# Editing a helical minibinder against an Sce7726 family protein

The starting design was a 69-residue minibinder that laid two helices and their connecting loop against the target, an Sce7726 family protein. All structures and binding changes here were computed from modelled interfaces, and none was measured.

Target sequence: MRDRDVRQALHRKVLKEHHGDADTLVLDELGLRHGTCRVDIAVVNGYLHGYEIKSDADTLERLPSQVVTYGLVLDRATLVVGERHLAKAKPFLPAWWGIKVVTAGPRGGISFETAQPFAQNPTIDPLALAELLWRPEVVEILQEREAPPTLLRKPRGVLYKYLAETVELDELRPLIRQRLKARARWRGHRSPSSDAGSSTPTPTSTDSPL

Starting binder sequence: MTIKELKDDIAFHTKAAKMLLGKVKKEAAKNDEYGRKSRARYIKQLLLAIAQIINHIIELVEELIEKEQ

Folding the sequences together gives this model.
Amino acid sequence: MRDRDVRQALHRKVLKEHHGDADTLVLDELGLRHGTCRVDIAVVNGYLHGYEIKSDADTLERLPSQVVTYGLVLDRATLVVGERHLAKAKPFLPAWWGIKVVTAGPRGGISFETAQPFAQNPTIDPLALAELLWRPEVVEILQEREAPPTLLRKPRGVLYKYLAETVELDELRPLIRQRLKARARWRGHRSPSSDAGSSTPTPTSTDSPL
Amino acid sequence: MTIKELKDDIAFHTKAAKMLLGKVKKEAAKNDEYGRKSRARYIKQLLLAIAQIINHIIELVEELIEKEQ
Repeated sequence: MRDRDVRQALHRKVLKEHHGDADTLVLDELGLRHGTCRVDIAVVNGYLHGYEIKSDADTLERLPSQVVTYGLVLDRATLVVGERHLAKAKPFLPAWWGIKVVTAGPRGGISFETAQPFAQNPTIDPLALAELLWRPEVVEILQEREAPPTLLRKPRGVLYKYLAETVELDELRPLIRQRLKARARWRGHRSPSSDAGSSTPTPTSTDSPL
Repeated sequence: MTIKELKDDIAFHTKAAKMLLGKVKKEAAKNDEYGRKSRARYIKQLLLAIAQIINHIIELVEELIEKEQ
């Protein structure tokens, strides 16, 4: 059972309703920390939810560091893990992480079982969250919020800090999600509901995982 | 757990601890609030890996003692 097969099944089965929701964006390979880390699948709606796939063919060596990076910015996280890896993975996971166990049937069908429900991440770091923005995006947000013009010319680190310090987390979170949705060109596709009935054979929010 | 499984788990968590220590050192070189907050989180993950190593070594020693009886 390979990562690509698990990814495809996850999109078709677990994430099916998200693909059909006009207000939800499903992304493959969301870059974090300016691309130094990537989430396998991100679901963007009223929450930023990351799915990490550790199939039986994968190693778990990066998982503990991914827990750190994801825990700085994601609202929700779910590990999608092969049965062989569950015992080794679980000690590193905070209680707010969801766990779905993936198995292959005799005929090669892939199924998912929820071993632990996800919950809200209680420890999001506002500065790390603001750093998900590209410089033009943070400038745009600060202009809309009437930040001093002299600020907008400073290095981006100063802009991220200003945004994180002056906007409450509950307001900052939707601002980030709004900009992620505006980046539709990341995937080169429209929302799945806007493509319903088109000649596109599958929801390409996944970049057509095969 | 079998002795083989214990050895495999110890090896896995040792490799994870080495990677996490590298992350702690990298974040220690930073001199800002983000670096300090991420470092603490990496230290937590490192301590979780170390705890698994210790528990499995204890269990391995117990299995070896039982085999001598």

The binder's first helix ran past target E61, P64, K88 and F92. Its loop reached target R33 and A128, and its second helix crossed target V68, L72, P91 and F92. Each trial made replacements in the baseline, the best design up to that point, and was compared with it.

## Trial 1: L20F+Y42F

Binder L20, in the first helix, rested on target P64, while binder Y42, in the second, lay against target S65 and V68. Predicted affinity fell sharply, and the variant had no reliable placement on the target. Crowding by the larger F20 or loss of the tyrosine hydroxyl could have been responsible.

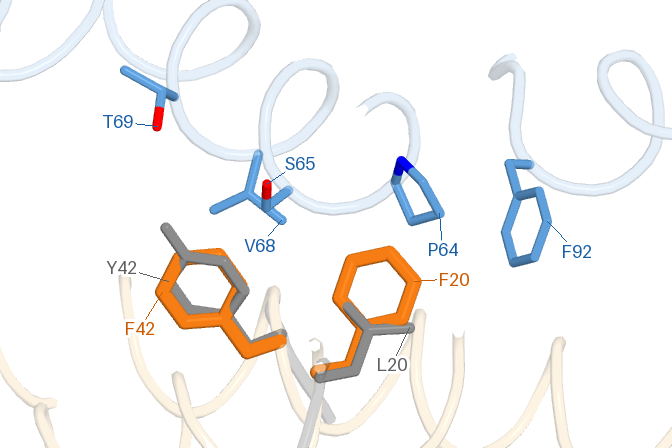
L20F+Y42F overlaid on the baseline pose near target P64, S65 and V68, with old side chains gray, new ones orange and target residues blue. In every panel, a dashed line is a polar contact in that particular model; only those that persist from model to model count as bonds in the text.

## Trial 2: F12Q+Y42M

Binder F12, in the first helix, packed against target L60, E61 and K88, and Y42 against target S65 and V68. The pair brought a predicted gain and became the baseline.

Q12 only grazed target K88, and M42 only grazed target R33 and L72. The binder shifted, bringing its A16 onto target F92 and its Y34 onto target L127, while its E27 lost a salt bridge to target R33. Shedding ring bulk may have allowed a better overall fit, though neither replacement could be credited alone.

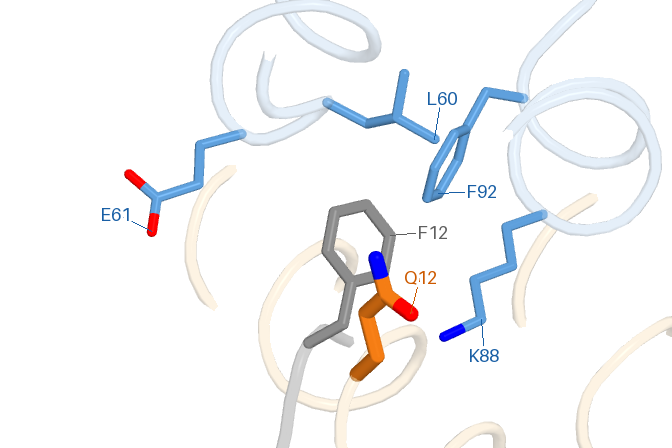
F12Q beside target L60, E61, K88 and F92.

## Trial 3: Y34T+S38K

In the shifted pose, the binder's loop residue Y34 packed on target L127 and G157 and hydrogen-bonded to E131. Binder S38, in the second helix, hydrogen-bonded to target D125 and touched L127.

A large predicted loss followed, with no dependable pose. Threonine probably lacked tyrosine's reach, and lysine may have been too long for serine's place.

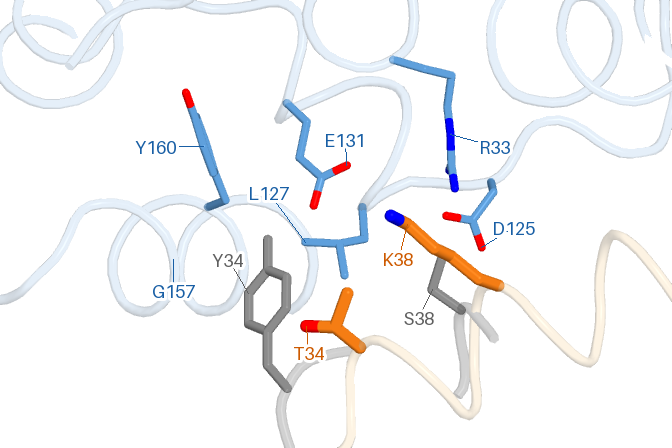
Y34T+S38K overlaid on the baseline pose near target D125, L127, E131 and G157.

## Trial 4: L46V

Binder L46, in the second helix, sat against target V68. Predicted affinity held about level, so the baseline stayed. Valine still reached V68, suggesting that a shorter hydrophobic side chain was enough.

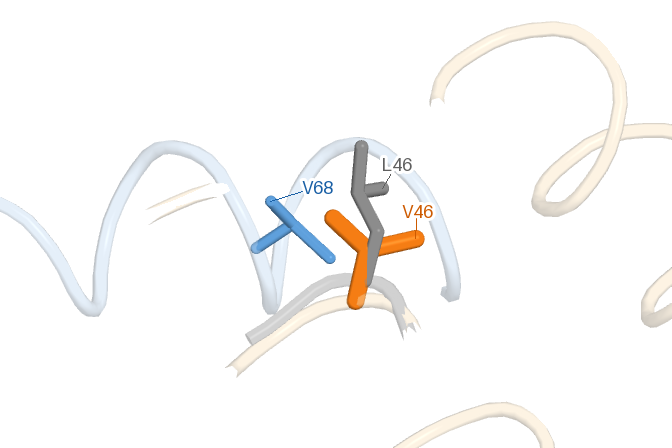
L46V beside target V68.

## Trial 5: R41E

Binder R41, in the second helix, formed a salt bridge with target D125. Reversing its charge caused a steep predicted loss and left the binder without a credible pose. Glutamate presumably turned attraction to the aspartate into repulsion.

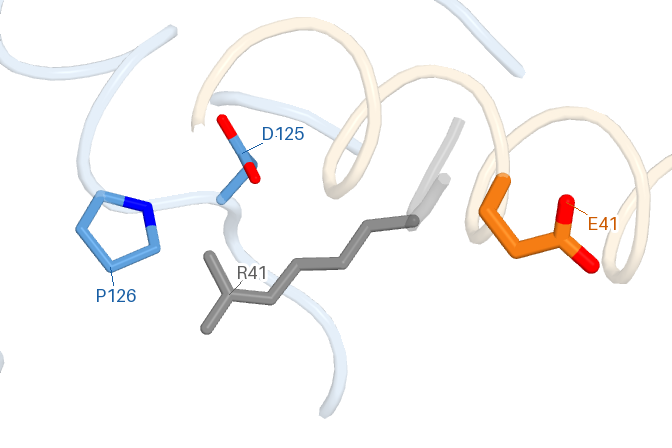
R41E overlaid on the baseline pose near target D125 and P126.

## Trial 6: L20P+Y34M

Binder L20 now covered target P64 and S65, while Y34 met target L127, E131 and G157. Predicted affinity dropped far below the baseline, and no trustworthy pose emerged. Proline lacks the backbone hydrogen that a helix needs, and methionine lacks tyrosine's ring and hydroxyl, so either could have done the damage.

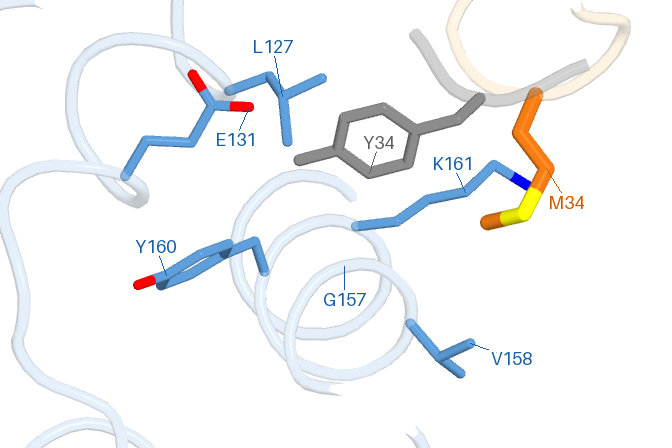
Y34M overlaid on the baseline pose near target L127, E131 and G157.

## Trial 7: M42Y+K67A

Binder M42 only brushed target R33 and L72, and binder K67, near the end of the second helix, had no lasting target contact. Predicted affinity rose, and both replacements were carried forward.

The restored tyrosine packed on target V68 and L72, while A67 stayed clear of the interface. Better coverage of that hydrophobic patch was a plausible cause, but an indirect effect of alanine, which favors helices, could not be excluded.

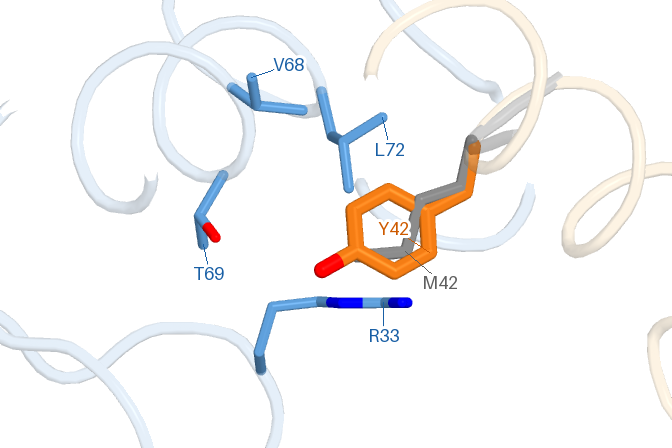
M42Y beside target R33, V68, T69 and L72.

## Trial 8: Q12Y+Y34F

Binder Q12 lightly touched target L60 and K88. Y34 packed on target L127 and G157 and hydrogen-bonded to E131. The prediction hardly moved, and the baseline was kept.

Y12 packed on target K88 and F92, while F34 met target G157 and V158 without the hydrogen bond. The ring at binder position 34 may have mattered more than its hydroxyl, unless Y12 masked a loss.

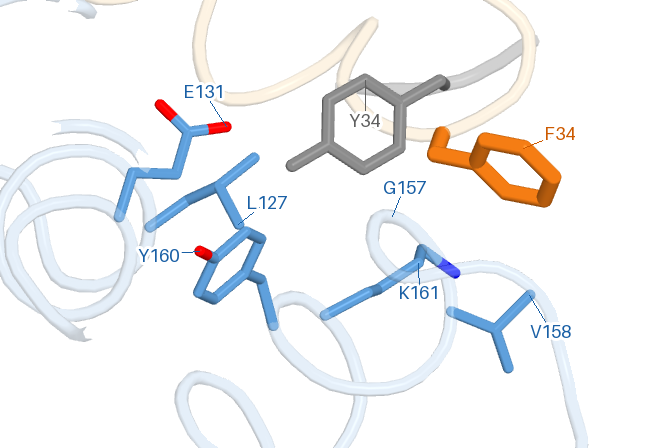
Y34F beside target L127, E131, G157 and V158.

## Trial 9: A16S+S38A

Binder A16, in the first helix, nestled against target P64 and F92, and S38 hydrogen-bonded to target D125 beside L127. These small changes produced a large predicted loss.

S16 retained only F92. A38 still touched L127 but could not bond to D125, and binder H13 lost its hydrogen bond to the target K88 backbone. Both adding a hydroxyl at a greasy spot and removing one beside a carboxylate could have been costly.

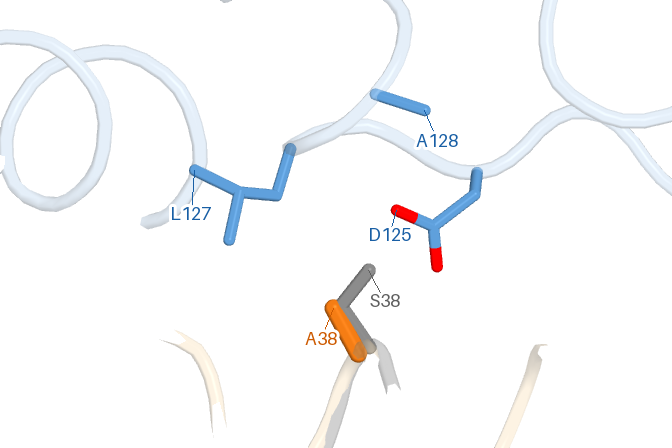
S38A beside target D125, L127 and A128.

## Trial 10: H13Y

Binder H13, in the first helix, hydrogen-bonded to the backbone of target K88 and leaned on F92. Tyrosine raised predicted affinity, making this variant the baseline.

Y13 preserved both interactions and added packing on target K88 and P91. The larger ring probably covered more nonpolar surface while still offering a hydrogen-bond donor.

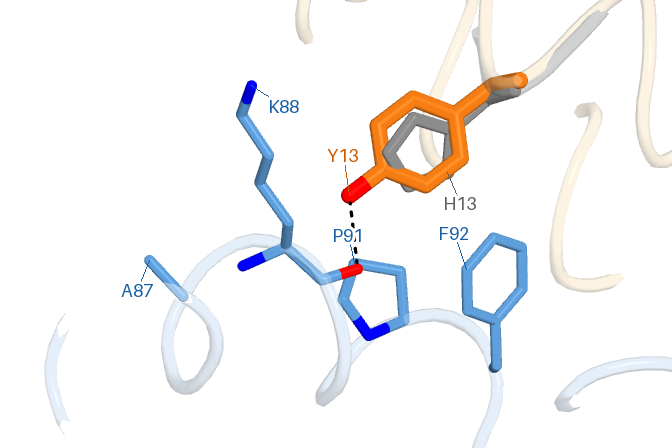
H13Y beside target A87, K88, P91 and F92.

## Trial 11: S38K+H56M

Binder S38 was hydrogen-bonded to target D125 next to L127, and binder H56, in the second helix, rested on target P91. Predicted affinity fell a long way.

The new contacts looked attractive: K38 packed on target L127 and A128 and formed a salt bridge with E131, while M56 touched target P91 and F92. However, the hydrogen bond to D125 disappeared, and binder Y13 no longer packed on target K88 or P91. Those losses may have outweighed the additions.

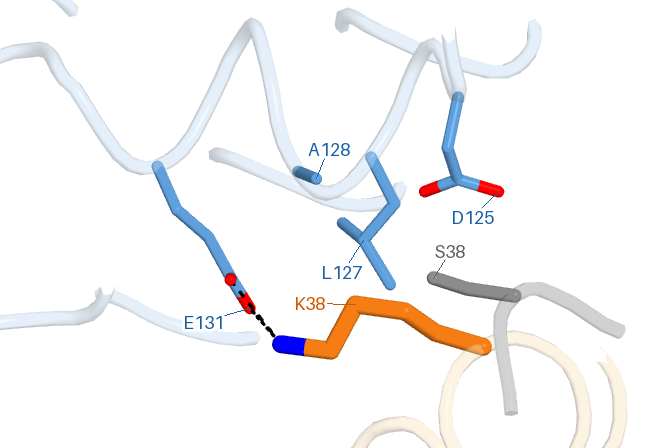
S38K beside target D125, L127, A128 and E131.

## Trial 12: L20R+L46F

Binder L20 lay on target P64 and S65, and L46 on target V68. The result was a large predicted loss.

R20 still touched P64 and hydrogen-bonded to target S65 and the E61 backbone, while F46 kept V68. Binder M19 and K23 both came away from S65. Arginine may have been too long and polar for the site, although this trial could not separate the replacements.

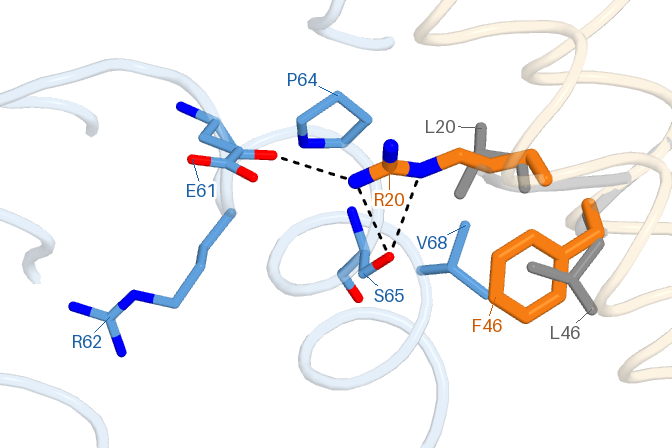
L20R+L46F beside target E61, P64, S65 and V68.

## Trial 13: K23L+G35S

Binder K23, in the first helix, touched target S65, and the loop's G35 skimmed target L127. Predicted affinity was essentially unchanged, so neither replacement was kept.

L23 and S35 made only glancing contact with those same partners. Binder Y34 lost its hydrogen bond to target E131 but gained packing on K161, again suggesting that the bond was dispensable.

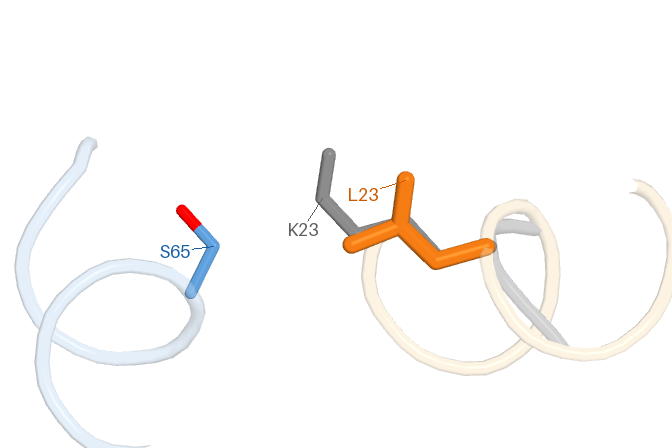
K23L beside target S65.

## Trial 14: L46F

Binder L46, which packed on target V68, was now replaced with phenylalanine alone. There was no clear predicted gain or loss, and the baseline stood.

F46 kept V68, and binder Y42 picked up contacts with target R33 and T69, to no evident benefit. This tolerance pointed to L20R as the likely source of the loss in trial 12.

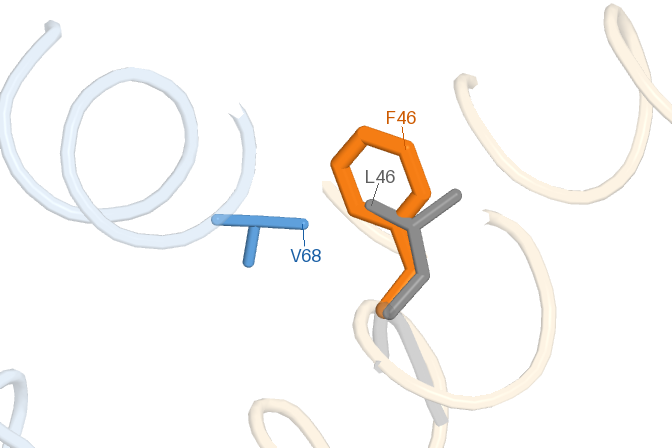
L46F beside target V68.

## Trial 15: L46I

Isoleucine offered a differently branched substitute for binder L46 against target V68. Predicted affinity stayed about the same, as leucine remained in the baseline. I46 also packed on V68, which suggested that exact shape mattered little here.

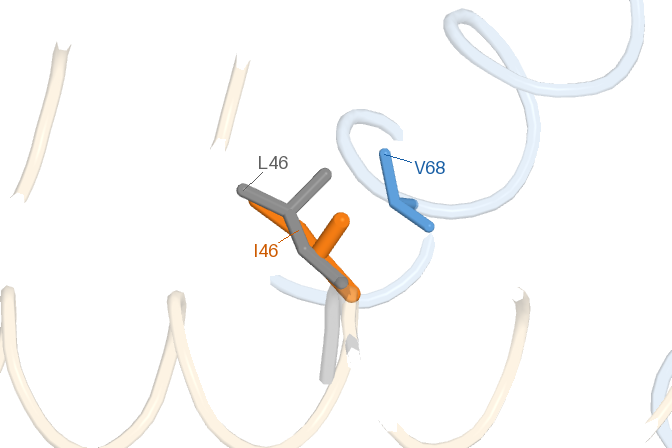
L46I beside target V68.

## Trial 16: Y42L+L46Y

Binder Y42 spanned target V68 and L72, with L46 also on V68. Swapping them left predicted affinity roughly level, and the swap was not retained.

L42 touched only L72, while Y46 covered V68. Together they apparently still served the same hydrophobic patch.

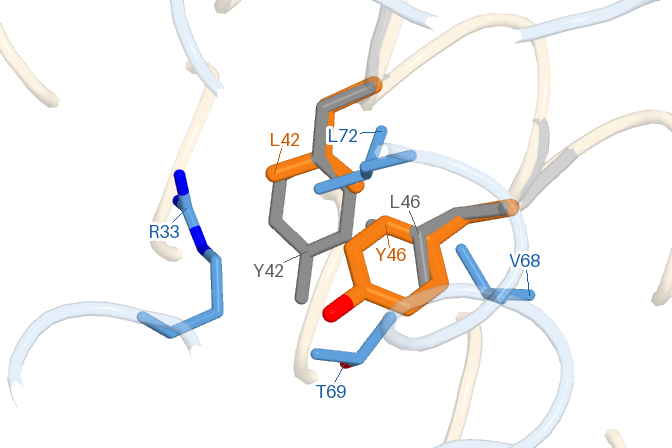
Y42L+L46Y beside target V68, T69 and L72.

## Trial 17: K23H+S38T

Binder K23 lay against target S65, and S38 hydrogen-bonded to target D125 and touched L127. The prediction showed little change, leaving the baseline in place.

H23 scarcely reached S65, but T38 preserved the hydrogen bond to D125 and packed against it. Since every variant with lysine or alanine here had suffered a large predicted loss, a small hydroxyl-bearing side chain seemed preferred, though all these replacements had come in pairs.

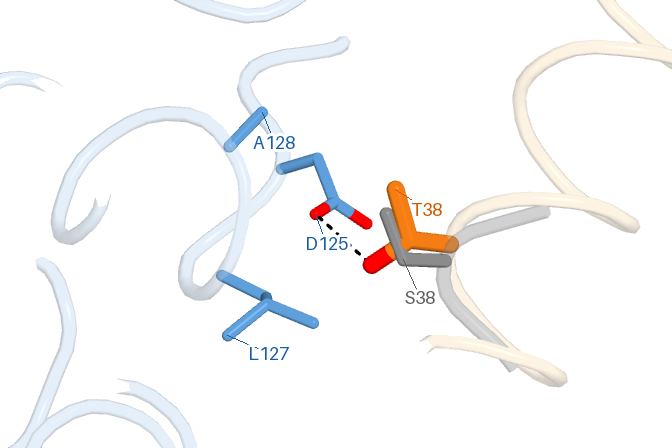
S38T beside target D125, L127 and A128.

## The resulting design

The best design was the one from trial 10. It differed from the start by F12Q+H13Y+K67A, position 42 having returned to tyrosine. Its predicted affinity was far higher than the starting design's, and its interface was modelled with confidence.

Final binder sequence: MTIKELKDDIAQYTKAAKMLLGKVKKEAAKNDEYGRKSRARYIKQLLLAIAQIINHIIELVEELIEAEQ

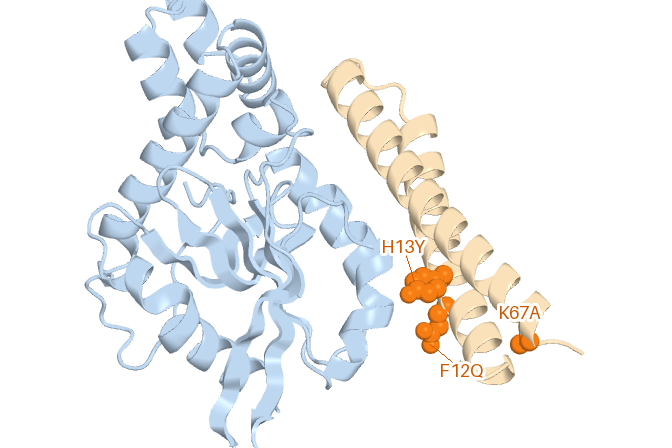
The final complex, with the target pale blue, the binder pale orange and side chains that differ from the start as orange spheres.

## What this target wants from a binder

Around target K88, P91 and F92, the predictions favored tyrosine at binder position 13, combining broad packing with a backbone hydrogen bond. Binder D9, A16, Q52, I53 and H56 also met this region, though none was tested alone.

At target D125, they favored the positive charge of binder R41 and, less directly, serine or threonine at position 38. Nearby, an aromatic ring appeared to suit binder position 34.

Leucine remained the preferred choice at binder position 20, against target P64 and S65. Target V68 and L72 suited hydrophobic coverage from binder positions 42 and 46, with position 46 accepting valine, isoleucine, leucine or an aromatic ring.

The clearest things to avoid were a negative charge at binder position 41 and arginine at 20. Paired replacements also cast suspicion on proline or phenylalanine at 20, serine at 16, threonine or methionine at 34, lysine or alanine at 38, and methionine at 56. New salt bridges and hydrogen bonds did not by themselves raise predicted affinity, and the predictions favored keeping the existing packing and the pairing with target D125.